User: Which surface does this minibinder cover on its target, a HicB family antitoxin of a type II toxin-antitoxin system from a Dehalococcoidia bacterium?

Target sequence: MSEAIEAVVHFKVTVRSVEHEGYWTTKALETGIVTAGPTRDEAEARNGEAHILLVRRVKRLGLVALAEFMDAHRIDYEIGDPALANRSAEQLPLAA

Starting binder: NVEVELVGQEPEEEVEGEAGGRRVRTVTYTRTFRLRRMSREEFARLIRYIRRRRRRLRRARRRFRRRHGAFFLLQ

Computed backbone of the complex, before any changes:
Amino acid sequence: MSEAIEAVVHFKVTVRSVEHEGYWTTKALETGIVTAGPTRDEAEARNGEAHILLVRRVKRLGLVALAEFMDAHRIDYEIGDPALANRSAEQLPLAA
Amino acid sequence: NVEVELVGQEPEEEVEGEAGGRRVRTVTYTRTFRLRRMSREEFARLIRYIRRRRRRLRRARRRFRRRHGAFFLLQ
Repeated sequence: MSEAIEAVVHFKVTVRSVEHEGYWTTKALETGIVTAGPTRDEAEARNGEAHILLVRRVKRLGLVALAEFMDAHRIDYEIGDPALANRSAEQLPLAA
Repeated sequence: NVEVELVGQEPEEEVEGEAGGRRVRTVTYTRTFRLRRMSREEFARLIRYIRRRRRRLRRARRRFRRRHGAFFLLQ
């Protein structure tokens, strides 16, 4: 019988969104990911999706490779167990 | 083999403004991705590796600064 931990990574990414004529662009400063959309919310949502794909691609090389990628890009990150490490979510108020 | 999922996205800092007549928004997100399940032993090994790697990087950075000076690193 194995004890299992659902490992997560928390990392900080700075996203700059810029309005143009009829569309928005974003750039994630740490990763260089650029996206676009007809609204700010959509462009930023596409930036989030692109980061999911990036993490999936790097993680396929292994979790050590992911950690090395984060270090190389100077990304502020932590790998942890959400039950023990994520105290920010525990402090968020619940909507009634 | 579980795919990576985004399971949390918290904005920590938000600044809005203008640049060159265009609206600009800069947000720092803490994004949380679910990676995979692993045993407690496997997790402990991973965390130990990351901690050792971070110590090596800090030592290398200090050594580089002493050898090349803080001025070089700030450029």

Reply: It covers an exposed strand edge and the neighboring helices. The binder's second strand pairs with the target's backbone from A7 to E19, its first strand lies by target I52 and V55, and its helix runs past target L63, D71 and I79. All structures and outcomes here are computed predictions, not laboratory measurements. Each trial is compared with the baseline, the best design so far.

User: What does the first trial, R22E+F33H, do?

Reply: Predicted binding is about the same, so the baseline stays. On the binder's second strand, E22 still touches target V18 but loses the hydrogen bond to target E19's backbone. H33 keeps phenylalanine's contacts with target F11, I52 and V55, suggesting that a more polar ring can fit there.

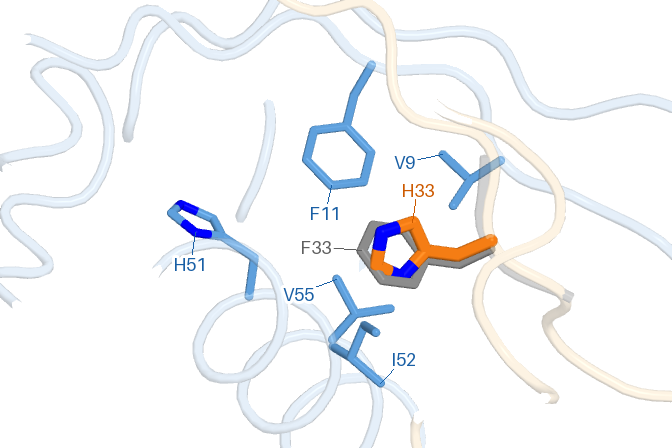
F33H is shown near target V9, F11, I52 and V55, with the old side chain gray, the new one orange and target residues blue. These views use one predicted model apiece and draw its polar contacts as dashes; a bond that most other predictions lack is treated as absent in the text.

User: What about R31V, on the same strand?

Reply: It is predicted to bind worse and is dropped. Valine preserves the backbone pairing with target F11 and rests against that residue, but cannot make arginine's hydrogen bonds to target N47 and H51. A long polar side chain may suit this site better.

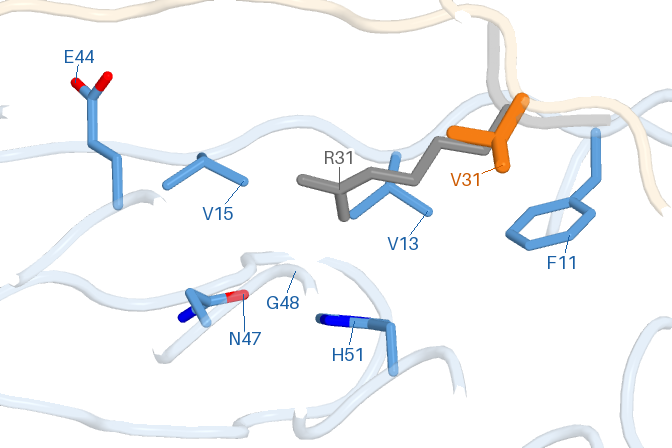
R31V is shown with target F11, N47 and H51.

User: And L35Q, at the strand's end?

Reply: This mutation is predicted to diminish binding, so the baseline stands. Leucine sits among target A7, V8, V9, L63 and L66. Glutamine hydrogen-bonds to target K59 but, of that nonpolar group, stays packed only against L63. A polar amide is probably a poor match for such greasy surroundings.

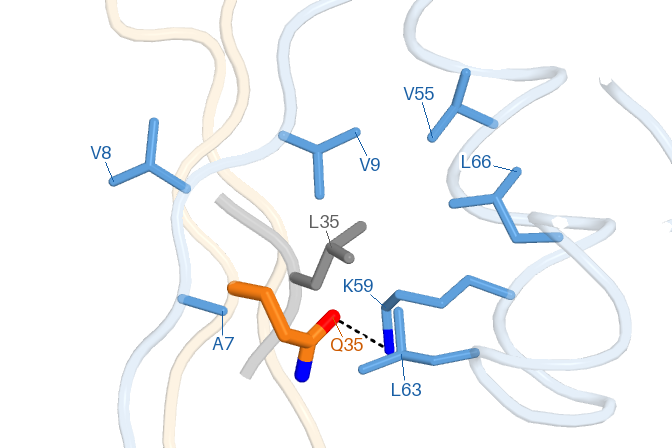
L35Q is shown with target A7, V9, K59, L63 and L66.

User: How does R25D+R53Y+R61E fare?

Reply: The design is predicted to bind worse and is set aside. On the strand, D25 trades a salt bridge with target E44 for one with target R40, which binder E16 stops bridging. In the helix, Y53 gives up salt bridges to target E68 and D71, and E61 makes no lasting contact. The lost charge pairs may matter, but the mutations' effects cannot be separated.

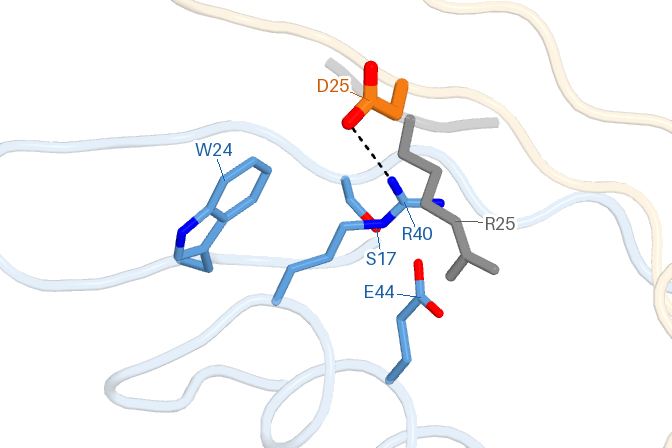
R25D is shown with target S17, R40 and E44.

User: What happens with L35V?

Reply: Predicted binding hardly moves, and leucine stays. Valine keeps the backbone bond to target A7 and leans on target K59, though it no longer reaches L63 or L66. Since a smaller nonpolar residue is tolerated, glutamine's problem was more likely polarity than lost packing.

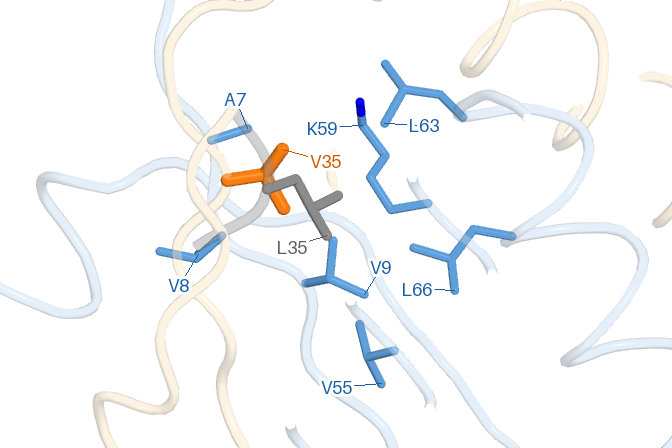
L35V is shown with target A7, K59, L63 and L66.

User: What does F43Y do in the binder's helix?

Reply: It is predicted to boost binding and becomes the baseline. Phenylalanine touches target I5, A7, G80 and D81, whereas tyrosine holds only I5, and binder L35 now also rests against target K59. The added hydroxyl shows no hydrogen bond in this model, so the contacts don't explain the gain.

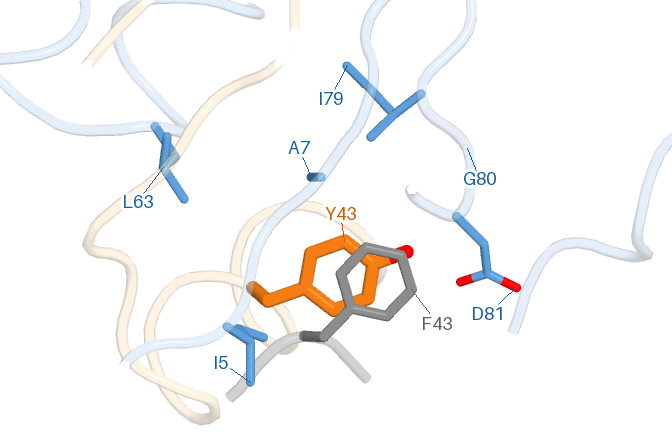
F43Y is shown with target I5, A7, G80 and D81.

User: Back on the second strand, what about T26I?

Reply: No real change in binding is predicted, so it is not adopted. Threonine only grazes target T14, V15 and R16, while isoleucine settles against R16. That extra packing seems to add little alone.

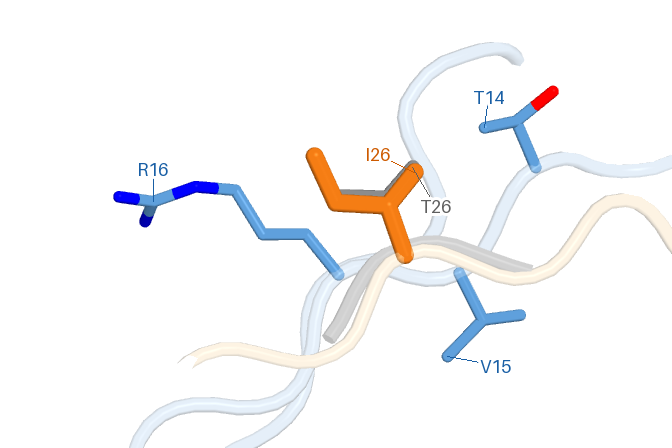
T26I is shown with target T14, V15 and R16.

User: And R51I, in the helix?

Reply: Predicted binding stays level, as does the baseline. Arginine just brushes A96 at the target's tail, and isoleucine has no persistent partner, so this position appears peripheral.

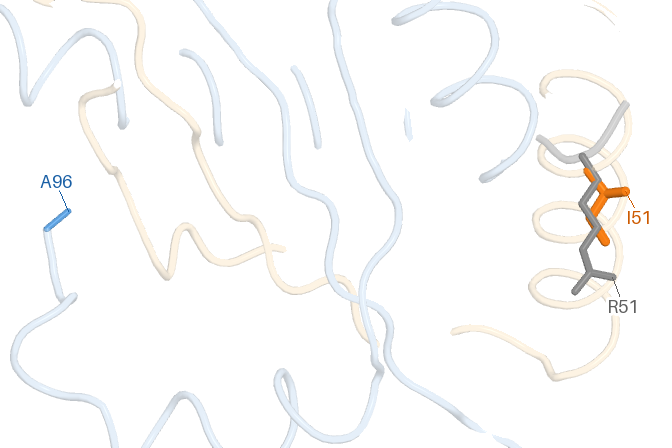
R51I is shown with target A96.

User: How does E3Y+R36N+Y43F turn out?

Reply: It is predicted to bind worse and is discarded. In the binder's loops, Y3 loses a salt bridge with target K59, and N36 loses one with target E6, along with a backbone hydrogen bond to K59. F43 only skims target I5. Removing those charge pairs could be costly, but this trial also undoes the earlier tyrosine gain, so the cause is uncertain.

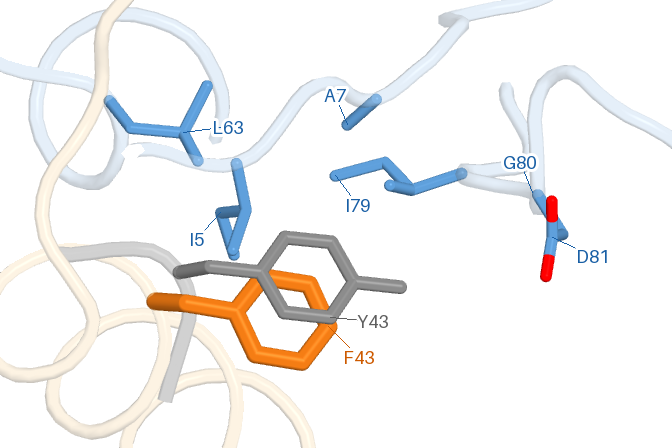
Y43F is shown with target I5, A7 and I79.

User: What about R40E, early in the binder's helix?

Reply: The prediction is essentially unchanged binding, and arginine stays. It lies against target I5, whereas glutamate makes only glancing contact with target E3 and I5. Charge here seems to matter little.

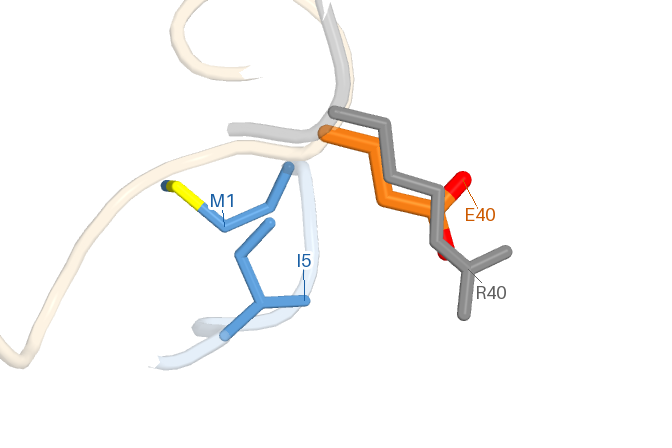
Binder mutation R40E is shown with target M1 and I5.

User: What does T26I+M38I+I50V do?

Reply: This combination is predicted to bind better, and all of it joins the baseline. I26 again meets target R16. In the loop before the helix, I38 keeps methionine's backbone bond to target I5 and its packing with I5, A7 and L63, exchanging E6 for K59. In the helix, V50 loses contact with target I79.

A branched nonpolar residue may fit well between target I5 and L63. T26I alone was neutral, which points toward the other mutations or the combination, without isolating either.

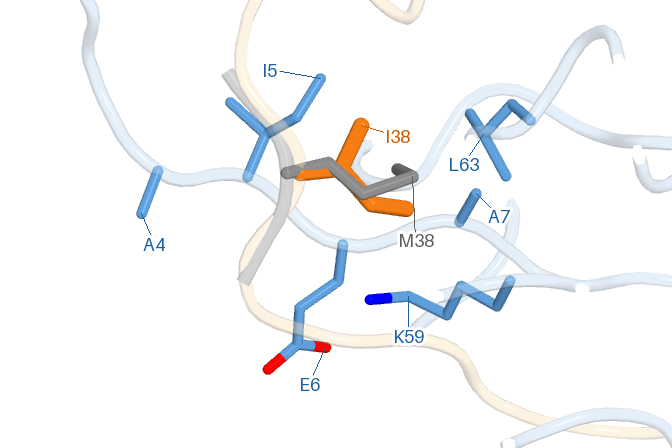
M38I is shown with target I5, A7, K59 and L63.

User: What comes of R25E+R53M+F72H?

Reply: Binding is predicted to be much the same, leaving the baseline in place. E25 switches its salt bridge from target E44 to R40 and adds contact with target W24. M53 loses the bridge to target D71, and position 72 stays clear of the target. With opposite charges nearby, position 25 can apparently pair either way, although gains and losses could be cancelling.

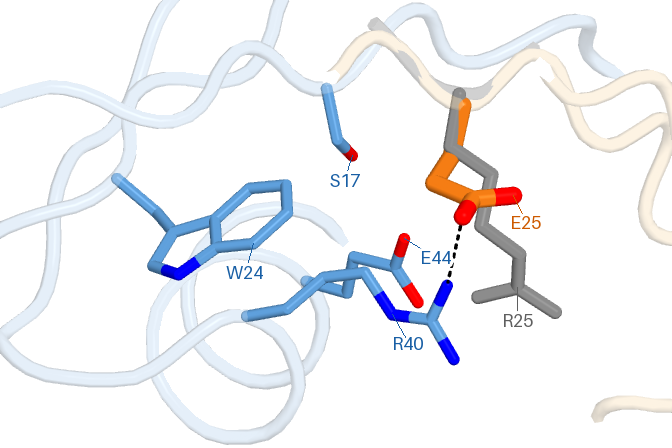
R25E is shown with target W24, R40 and E44.

User: And E16M+R36Q+R37K?

Reply: Predicted binding holds steady, and none is kept. Loop residue Q36 replaces the salt bridge to target E6 with a hydrogen bond, so a neutral polar partner seems adequate. Binder position 16, on the first strand, and loop position 37 scarcely meet the target before or after.

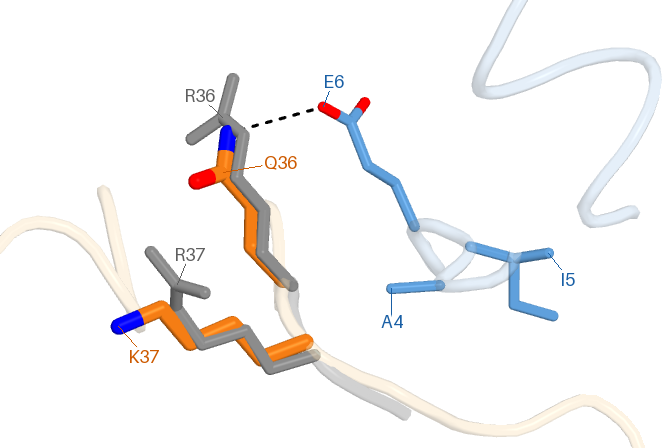
R36Q and R37K are shown with target A4, I5 and E6.

User: How about F33I+R63F?

Reply: The pair is predicted to boost binding and forms the new baseline. I33 gives up the ring's contacts with target H51, I52 and V55 and nestles against target V9 and F11. Binder position 63, in the helix, has no stable contact either way. Isoleucine favors strands and suits those nonpolar neighbors, making it a plausible contributor, but it is not tested alone.

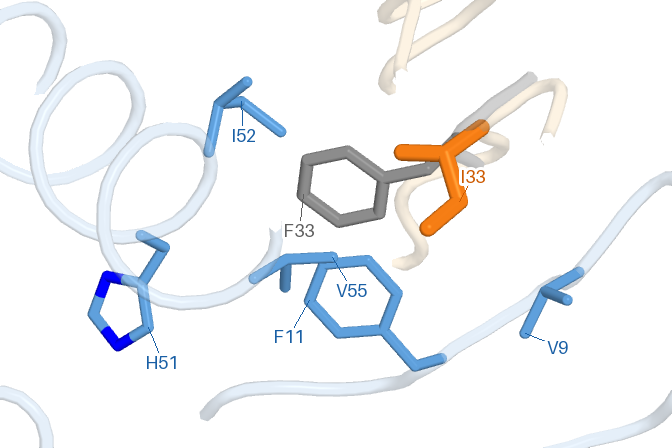
F33I is shown with target V9, F11, H51, I52 and V55.

User: What happens with V24A+L35K+E42P?

Reply: It is predicted to bind far worse and is rejected. No reliable bound arrangement emerges, so there are no new contacts to read. In the baseline, binder V24 touches target R16, L35 touches target V9 and K59, and E42 touches target L63. Alanine offers less packing, lysine would put a positive charge near K59, and proline could disturb the binder's helix. Any of these might contribute.

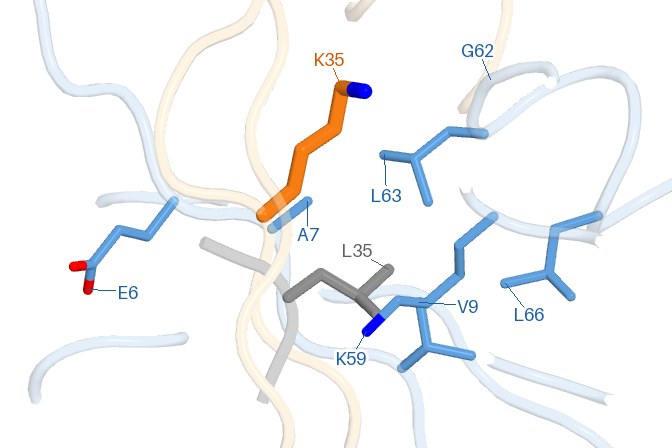
L35K is shown with target V9, K59 and L63.

User: What about Y29F+R61Q?

Reply: There is little difference in predicted binding, so the baseline remains. Strand residue F29 loses the hydrogen bond to target E44 but still lies against V15 and E44, suggesting the hydroxyl is dispensable. Helix position 61 remains out of contact.

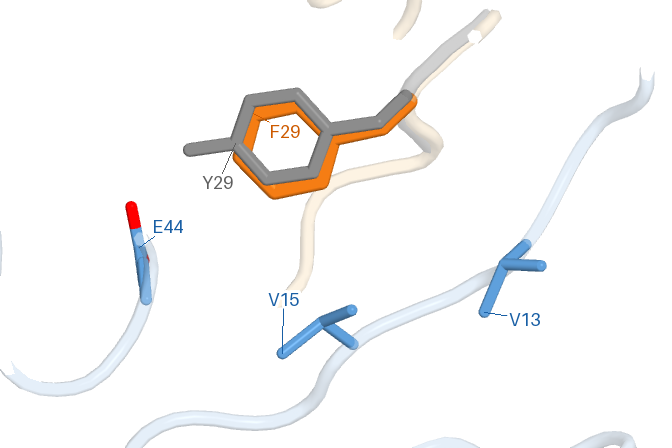
Y29F is shown with target V13, V15 and E44.

User: And V27N+I38F+R54W?

Reply: These mutations are predicted to diminish binding sharply and are not kept. N27 retains the backbone pairing with target V15, though asparagine generally favors strands less than valine. The bulkier F38 adds contacts with target E6 and A7. Helix residue W54 loses arginine's salt bridge to target E78 and its hydrogen bond to Y77's backbone. That loss is a plausible cause, but strain from the other mutations is possible too.

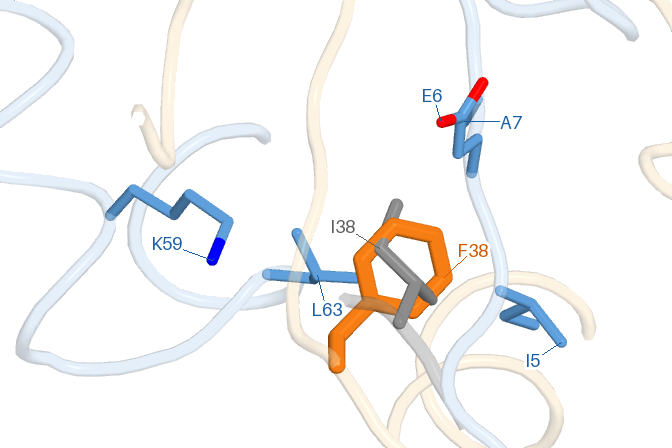
I38F is shown with target I5, E6, A7 and L63.

User: What does T30I+Y43F+A60R do?

Reply: Predicted binding is comparable, so the baseline is retained. On the strand, I30 gains packing against target K12. F43 keeps target I5 and A7 and reaches I79, but loses P82 and the hydrogen bond that tyrosine makes to target G80's backbone in this baseline. Helix position 60 stays away from the target. Tyrosine's advantage may depend on context, or the new packing may offset its loss.

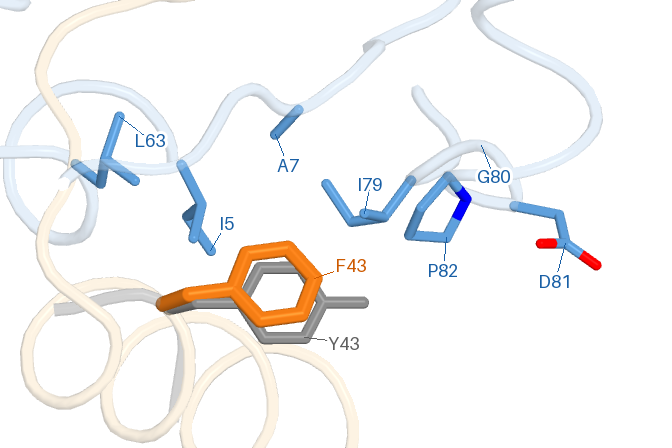
Y43F is shown with target I5, A7, I79, G80 and P82.

User: Which design is best overall?

Reply: The one carrying T26I+F33I+M38I+F43Y+I50V+R63F. It is predicted to bind far better than the starting design, with a confidently modelled interface.

Final binder: NVEVELVGQEPEEEVEGEAGGRRVRIVTYTRTIRLRRISREEYARLIRYVRRRRRRLRRARRFFRRRHGAFFLLQ

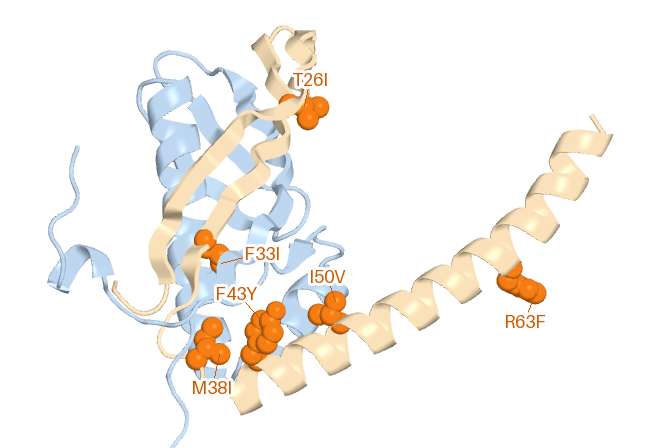
The final complex is shown with the target pale blue, the binder pale orange and side chains that differ from the start as orange spheres.

User: What does this target want from a binder?

Reply: The predictions favor a strand paired along target A7 to E19, extended by binder position 38 bonding to target I5. They favor nonpolar side chains nearby: isoleucine at binder 33 and 38, both adopted alongside other mutations, and leucine or valine at 35. Tyrosine is favored at 43, near target I5 and G80, though phenylalanine passes in one combination.

Arginine is preferred to valine at binder 31, even though its side-chain hydrogen bonds are absent from the final model. Keeping R54 opposite target E78 and a polar partner for target E6 at 36 looks prudent, while 25, 40 and 51 appear more forgiving.

The predictions disfavor glutamine at 35. Lysine there, proline at 42, alanine at 24, asparagine at 27, phenylalanine at 38 and tryptophan at 54 also call for caution, although each appears only within a combination predicted to bind far worse.